Shaping an antibody Fv against a tRNA synthetase RNA-binding protein

Our target was a tRNA synthetase RNA-binding protein from Betaproteobacteria, with this sequence: MSKARLAAGADDDKVRLDKWLWAARFYKTRQLAHEALELGRVLVGGERVKGSRVAKEGDQLLIRIERLEYKVTILALATQRRPAREAQLLYSESAESVTAREHQIALQKAEHASYPHGDGRPTKKARRDISRFKDSW

Our starting binder was an antibody Fv, with these variable domains: VH: EVQLVQSGAEVKKPGSSVKVSCKASGGSDSSYIISWVRQAPGQGLEWMGGIAFRAGTTNYAQKFQGRVTITADESTSTAYMELSSLRSEDTAVYYCARFDSLELITDSWGQGTLVTVSS VL: NFMLTQPHSVSESPGKTVTISCTRSSGSIGDLDVYWYQQRPGSAPTTVIYRDDKRASGVPDRFSGSIDSSSNSASLTISGLKTEDEADYYCQSFETHTHLMVFGGGTKLTVL

The two are predicted to dock like this:
Amino acid sequence: MSKARLAAGADDDKVRLDKWLWAARFYKTRQLAHEALELGRVLVGGERVKGSRVAKEGDQLLIRIERLEYKVTILALATQRRPAREAQLLYSESAESVTAREHQIALQKAEHASYPHGDGRPTKKARRDISRFKDSW
Amino acid sequence: EVQLVQSGAEVKKPGSSVKVSCKASGGSDSSYIISWVRQAPGQGLEWMGGIAFRAGTTNYAQKFQGRVTITADESTSTAYMELSSLRSEDTAVYYCARFDSLELITDSWGQGTLVTVSS
Amino acid sequence: NFMLTQPHSVSESPGKTVTISCTRSSGSIGDLDVYWYQQRPGSAPTTVIYRDDKRASGVPDRFSGSIDSSSNSASLTISGLKTEDEADYYCQSFETHTHLMVFGGGTKLTVL
Repeated sequence: MSKARLAAGADDDKVRLDKWLWAARFYKTRQLAHEALELGRVLVGGERVKGSRVAKEGDQLLIRIERLEYKVTILALATQRRPAREAQLLYSESAESVTAREHQIALQKAEHASYPHGDGRPTKKARRDISRFKDSW
Repeated sequence: EVQLVQSGAEVKKPGSSVKVSCKASGGSDSSYIISWVRQAPGQGLEWMGGIAFRAGTTNYAQKFQGRVTITADESTSTAYMELSSLRSEDTAVYYCARFDSLELITDSWGQGTLVTVSS
Repeated sequence: NFMLTQPHSVSESPGKTVTISCTRSSGSIGDLDVYWYQQRPGSAPTTVIYRDDKRASGVPDRFSGSIDSSSNSASLTISGLKTEDEADYYCQSFETHTHLMVFGGGTKLTVL
């Protein structure tokens, strides 16, 4: 029996971009990913797309989360949300993109340290953002 | 099951190029990476580079950057690795390996292609 | 960038248990998925363990993989050693972001 005949439901083979963004751990929920698409915070090939956009291997994404950017290419169309070390295998990211984001994190850390507050003690959120940035969503 | 069949052994002169093929049969061609890994006589495995088969994205080990070119032809389910400016230390068995990016497993290795570089 | 370090060789008698280590040079081993390959003489490698501790299809349950955070290493354990287990064993993982495959140097297992 051919597996092509068992691949019923072409809709089951398609992965919406909002689901992919959630599976890849860019957003903590699919709804947040959908909203980000609708607000133009995720661009595909440099263009805004509808929240119903279907993900495609080779899609080049610019993903803005708060003040951070990720420039990634989709490599695999997963539907499961796995740990960060496995989720990152769903896409590729250039060294330039990583370097630029690390620079932005350092700038945010410098901005926080320059404000006169609690003897320089970072907030719980700021520490979490710095130390868990790539592993949590 | 997926099988990776590589092109046959080659004998090359220093300064020339070699192009090894790796044809996949069976399974889906999407969501996988073909890596090229070589093994010099008596030595360990050395990753050279890879290609995300459908996306076309390539990545190369720094040691081989500028000498290696990896390509894929979706219509024939074949990946290619070309190594230029061959030296005697490039004498090795060259393997292709298929990584399933959804199941996160290397599910097949080619049989290996011996490339001998001698004067 | 990191390296994976394995002992050059290990040996043990049939029926016994052997453990092959794979130590990460920098960064935490817990941030990696570790893979193990078996290569018999004259043959291509085959996958034994993937994602730290999962056996590939057809691999006997006497093969197991584990992670030890305190020594920053992964281990392949083979119990009930058989002469057919005599092979070279490689650990492997991926660099973050770039997906470069990083192999350990390999361990020759001799079953005496």

I will mark binder residues HC for heavy chain and LC for light chain, numbered sequentially along each chain rather than by an antibody convention. Residues without a chain label belong to the target. Every structure and binding effect here was predicted, and none was measured.

Let us begin with the site. In the starting model, HC F99, HC L104, LC F94 and LC H99 gathered around L89, a hydrophobic residue on a target helix. Its charged neighbours R85 and E86 faced the light chain, while the heavy chain also reached the target's loop residues E57, A76 and R82. Each candidate was built from, and compared with, the best design so far, which I will call the reference.

The first candidate was LC L32Y/F94M. The leucine, in CDR-L1, only grazed R85, while the phenylalanine, in CDR-L3, rested against L89. With these edits, the binder was predicted to grip the target worse, so the start remained the reference. Both replacements kept the old contacts, and R85 even gained bonds to LC G30 and LC D52. Flexible methionine may have fitted L89 less well than an aromatic ring, but the tyrosine could also have been responsible.

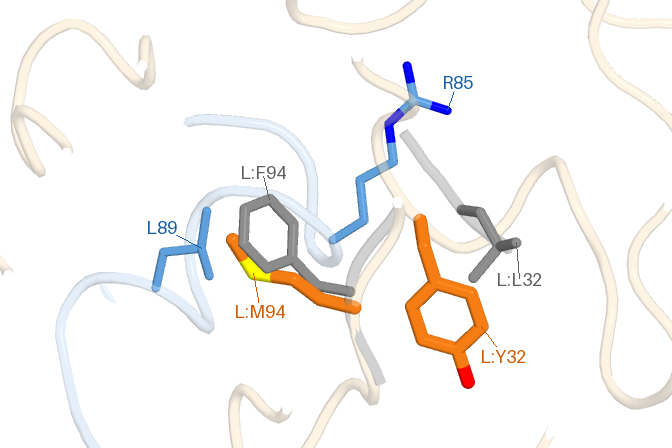
LC L32Y/F94M beside R85 and L89, with old side chains gray, new ones orange and target residues blue. Throughout, dashed lines are the polar contacts of just the one model drawn; the discussion ignores those that don't recur across predictions.

Next came HC S31N with LC T96P. The serine, in CDR-H1, hydrogen-bonded to E57 and lay against A76, and the CDR-L3 threonine brushed Q88. This variant's predicted binding fell far below the reference's, and it was dropped. Its position on the target was too uncertain to describe contacts. Asparagine may have disturbed the serine's bond, or proline may have distorted its loop.

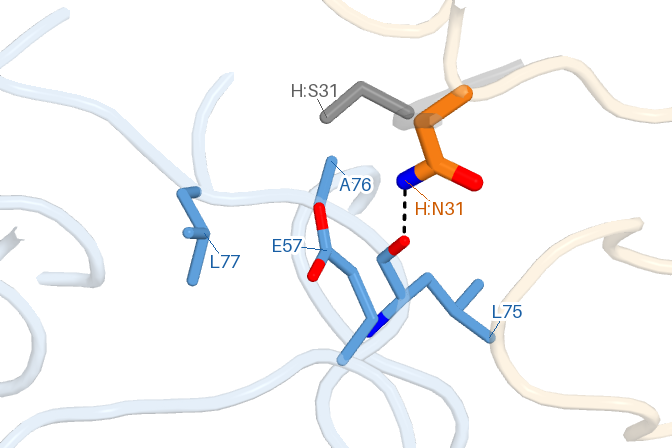
HC S31N with target residues E57, L75, A76 and L77.

HC S101L changed a CDR-H3 serine that scarcely reached A76 and L90. Upon this edit, the complex was predicted to form far more readily, and the candidate became the reference. The leucine settled against L75, A76 and L89. These are all nonpolar, so the likely explanation is that it buried a greasy surface that the small, polar serine had left uncovered.

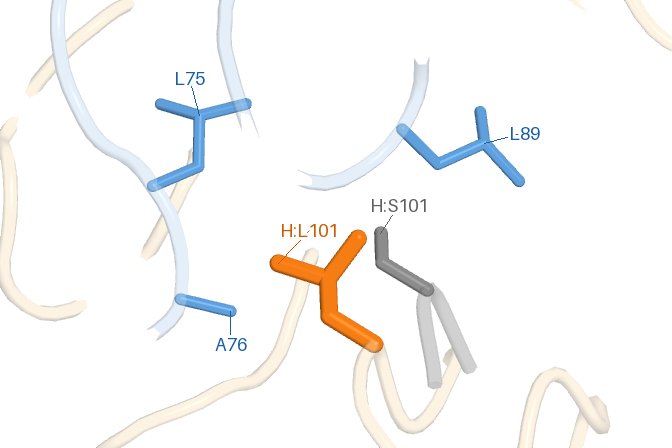
HC S101L with target residues L75, A76 and L89.

In HC S30H/A55Y, the original CDR-H1 serine grazed E57, and the CDR-H2 alanine lightly touched G58, I74 and L75. With this pair, the modelled grip was far worse, and neither edit was kept. The histidine found no lasting partner, while the tyrosine pressed on E57 and G58 and hydrogen-bonded to the E57 backbone. Some polar contacts appeared elsewhere, but HC R54 lost its packing against E57, as did HC L102 against A78. The added bulk may have displaced these neighbours.

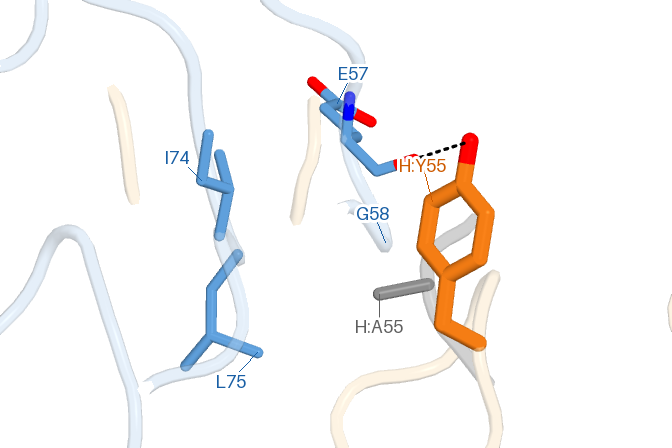
HC A55Y with target residues E57, G58, I74 and L75.

HC S31R then changed only the serine that hydrogen-bonded to E57. The variant's computed binding underperformed the reference's, so serine stayed. You might expect arginine to pair with a nearby glutamate, but it made no stable contact at all. Together with the asparagine candidate, this suggested that a short hydroxyl side chain suited the spot better than a longer one.

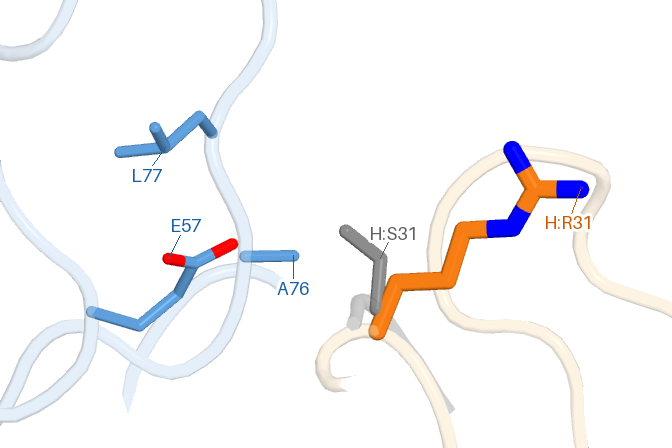
HC S31R with target residues E57, A76 and L77.

Another candidate joined HC T57V to LC D33L. The CDR-H2 threonine skimmed T73, L75 and S92. The CDR-L1 aspartate formed a salt bridge with R85, but also sat against the like-charged E86. Upon these edits, the complex was expected to form more readily, and both entered the reference. Valine packed against T73 and L75, and leucine still lay against R85 and E86. HC A55 also met L75, while R85 gained a salt bridge with LC D52 and a hydrogen bond to the LC L32 backbone. Better nonpolar packing and relief of charge repulsion were both plausible causes, and I cannot separate them.

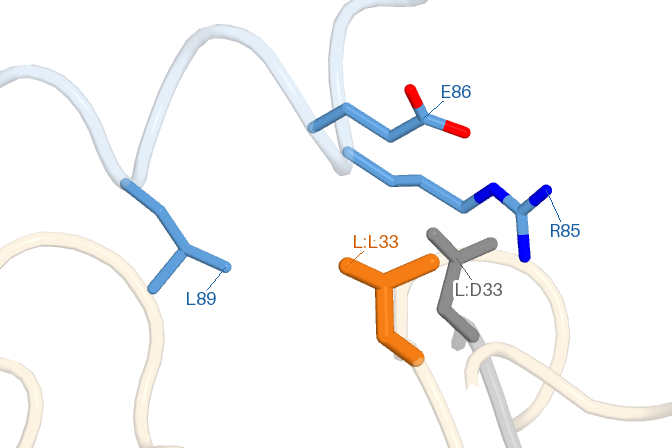
LC D33L with target residues R85, E86 and L89.

LC L32N replaced the leucine whose backbone now bonded to R85. With it, the binder was predicted to grip about the same, and the reference stood. Asparagine hydrogen-bonded to Q88 instead, apparently an even exchange of polar contacts.

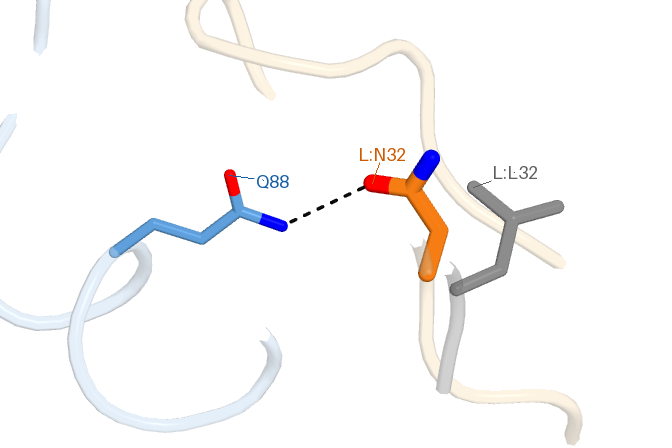
LC L32N with target residue Q88.

Then came HC N59Y with LC D52Q. The CDR-H2 asparagine just reached S92, and the CDR-L2 aspartate held the salt bridge to R85. Predicted binding paralleled that of the reference, which was retained. Tyrosine hydrogen-bonded to S92, but glutamine only brushed R85. Among other shifts, LC H99 lost its hydrogen bonds to the backbone of Q88 and Y91. Gains and losses may have cancelled.

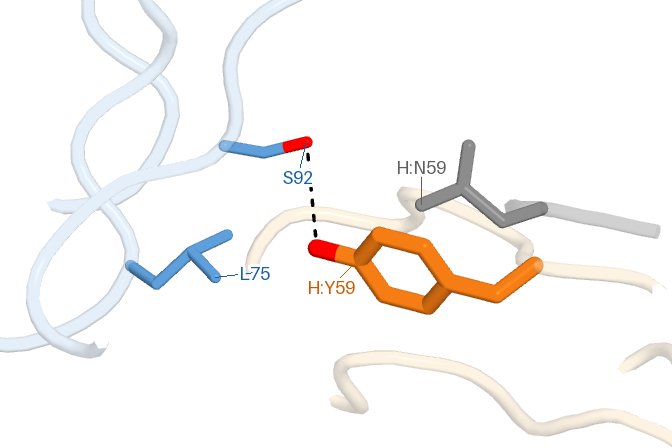
HC N59Y with target residues L75 and S92.

HC N59H changed that same asparagine near S92 on its own. The complex was computed to form about as readily, leaving the reference in place. Histidine also made only glancing contact with S92, so the interface probably changed little.

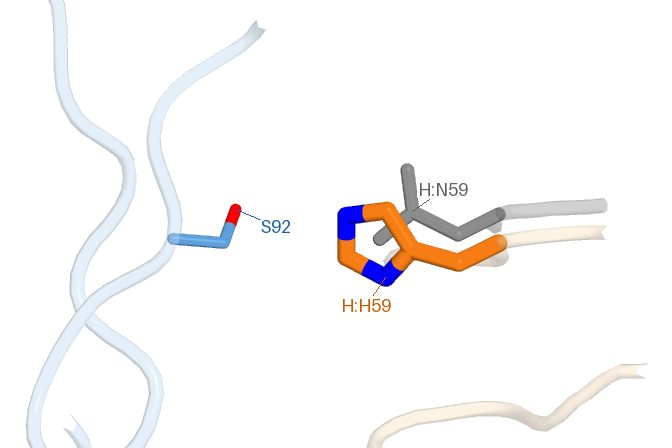
HC N59H with target residue S92.

HC S28G with LC D52Y replaced a CDR-H1 serine that had no regular partner and the aspartate paired with R85. With these edits, the modelled grip was about the same, and neither was adopted. Glycine grazed R5, while tyrosine lay against R85 and hydrogen-bonded to it. An aromatic ring with a hydroxyl can suit arginine, and may have made up for the salt bridge.

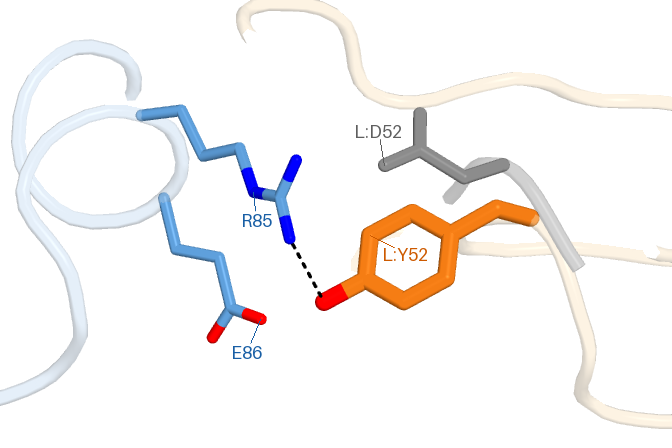
LC D52Y with target residues R85 and E86.

In HC R54H/E103S, the original CDR-H2 arginine leaned on E57 and formed a salt bridge with it, while the CDR-H3 glutamate made no consistent contact. This variant's expected binding roughly matched the reference's, and it was set aside. Histidine packed against R5 and hydrogen-bonded to it, and serine stayed unengaged. The new partner may have compensated for the old one.

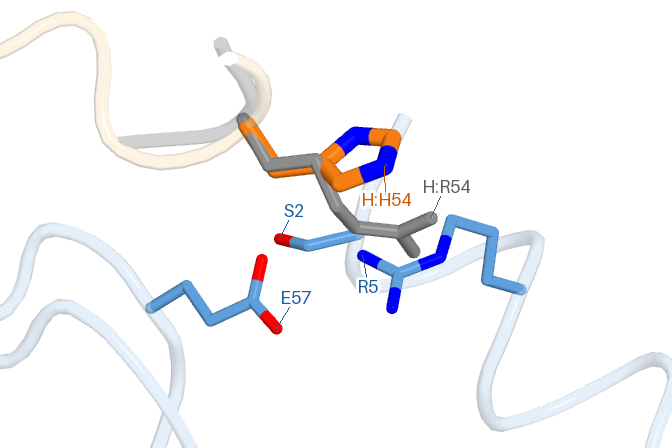
HC R54H with target residues S2, R5 and E57.

HC E103Y/D107S removed two acidic side chains from CDR-H3, neither in sustained contact with the target. The complex was predicted to form about as readily, so the reference held. The replacements did not engage the target either, which probably explains why losing the charges mattered so little.

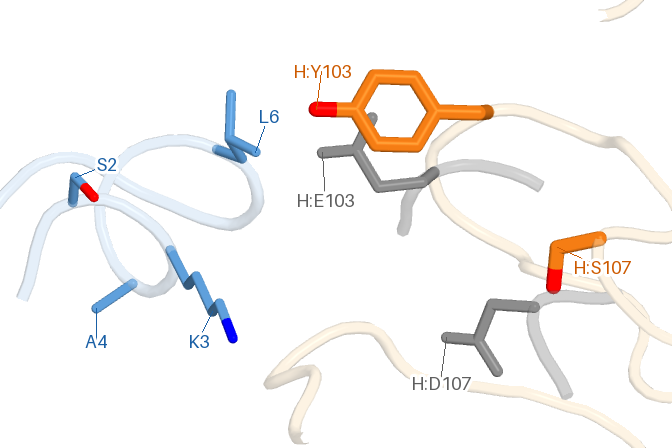
HC E103Y/D107S with target residues S2, K3, A4 and L6.

LC L32G stripped the side chain from the leucine bonded through its backbone to R85. With glycine, the computed grip was about the same, and leucine was kept. The hydrogen bond survived, as a backbone contact can, and HC A52 came to rest on L75. The leucine side chain seemed to contribute little.

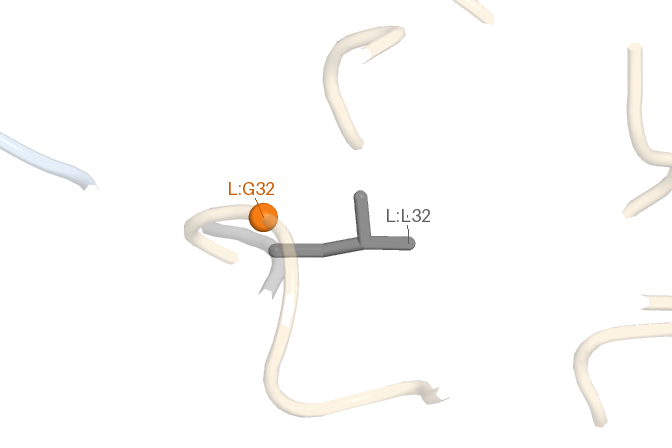
LC L32G, with no target residue near enough to be drawn.

HC F53P came paired with LC T98Q. The CDR-H2 phenylalanine had no lasting target contact, and the CDR-L3 threonine only skimmed E93. This variant's predicted binding outperformed the reference's, and both edits were carried forward. Glutamine hydrogen-bonded to the E93 backbone, while proline remained without a partner. Glutamine's longer reach offered one explanation, but proline might also have helped by stiffening its loop, and neither was tried alone.

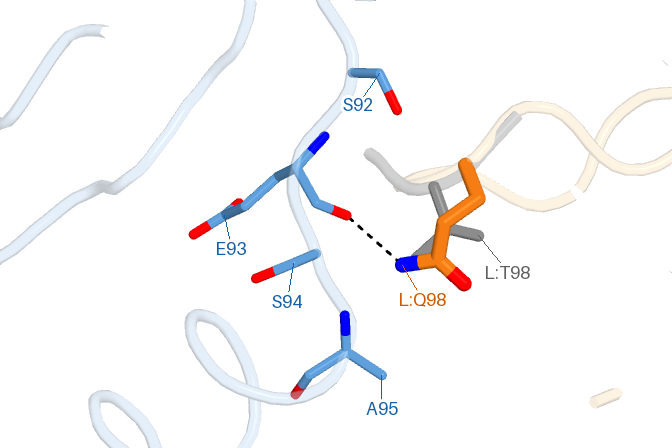
LC T98Q with target residues S92, E93, S94 and A95.

HC D29N with LC L32V changed a CDR-H1 aspartate that brushed S2 and A4, along with the leucine bonded to R85. Upon these edits, the modelled complex formed about as readily, and the reference stayed. Asparagine held no steady contact and valine only grazed R85, suggesting that even the backbone bond there was dispensable.

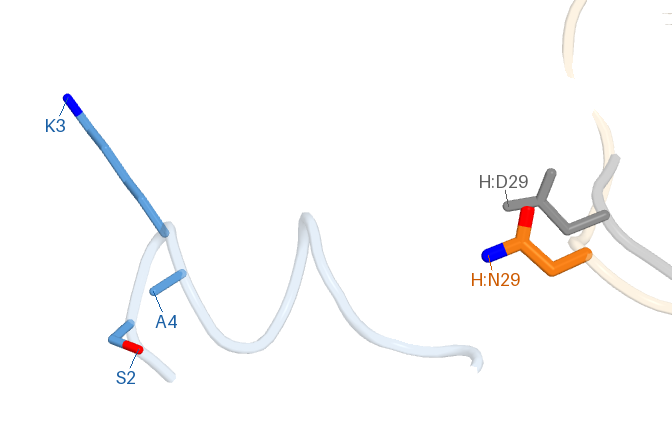
HC D29N with target residues S2, K3 and A4.

HC D29S replaced the same aspartate at the edge of S2 and A4. With serine, the binder was predicted to grip about the same, and the edit was not kept. Serine lightly touched A8, seemingly trading one marginal contact for another.

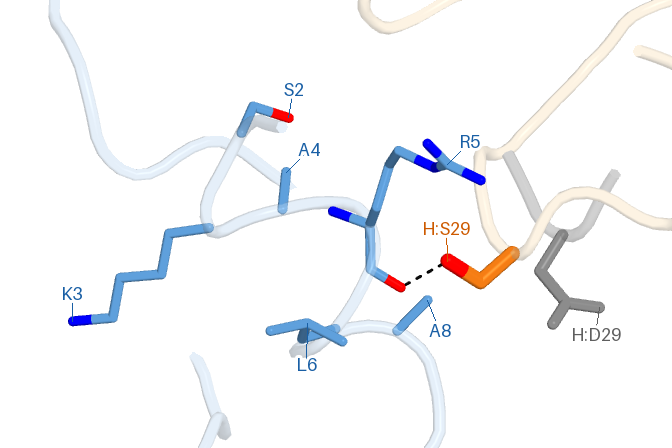
HC D29S with target residues including S2, A4 and A8.

The best design overall therefore carried HC F53P/T57V/S101L and LC D33L/T98Q. It was predicted to bind far better than the start, and its interface was modelled with confidence.

Here is its sequence: VH: EVQLVQSGAEVKKPGSSVKVSCKASGGSDSSYIISWVRQAPGQGLEWMGGIAPRAGVTNYAQKFQGRVTITADESTSTAYMELSSLRSEDTAVYYCARFDLLELITDSWGQGTLVTVSS VL: NFMLTQPHSVSESPGKTVTISCTRSSGSIGDLLVYWYQQRPGSAPTTVIYRDDKRASGVPDRFSGSIDSSSNSASLTISGLKTEDEADYYCQSFETHQHLMVFGGGTKLTVL

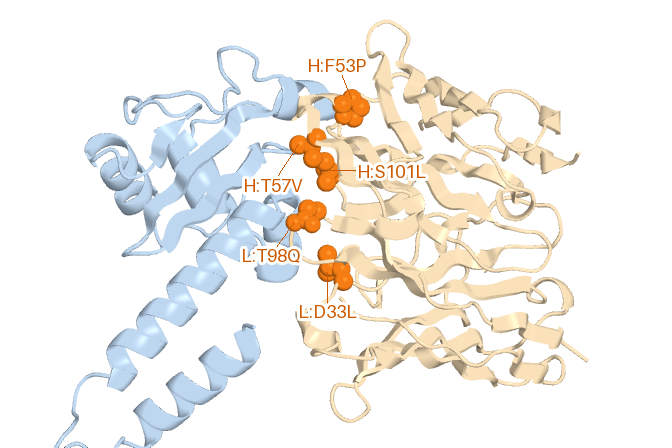
The whole final complex, with the target pale blue, the binder pale orange and side chains that differ from the start as orange spheres.

So what did this target want from a binder? Above all, the predictions favored nonpolar cover over L75, A76 and L89. The clearest evidence was leucine at HC 101, a large gain from a single edit. HC A55 and HC V57 joined it on L75, while HC F99, HC L104, LC F94 and LC H99 surrounded L89.

Around that core, the predictions favored a small serine at HC 31 to bond with E57. They also favored uncharged leucine at LC 33 beside R85 and E86, together with valine at HC 57, and glutamine at LC 98 reaching the E93 backbone, together with proline at HC 53, although each pair was only tested as a unit. LC R51 and LC D52 supplied opposite charges for E86 and R85, but the aspartate appeared replaceable, as did the residues at HC 29, HC 54, HC 59 and HC 103.

The predictions argued against longer side chains at HC 31, against added bulk at HC 30 and HC 55 together, and against the LC L32Y/F94M pair. New hydrogen bonds often came with others lost and no predicted gain, so I would cover the hydrophobic patch first, and weigh each added polar contact against what it displaces.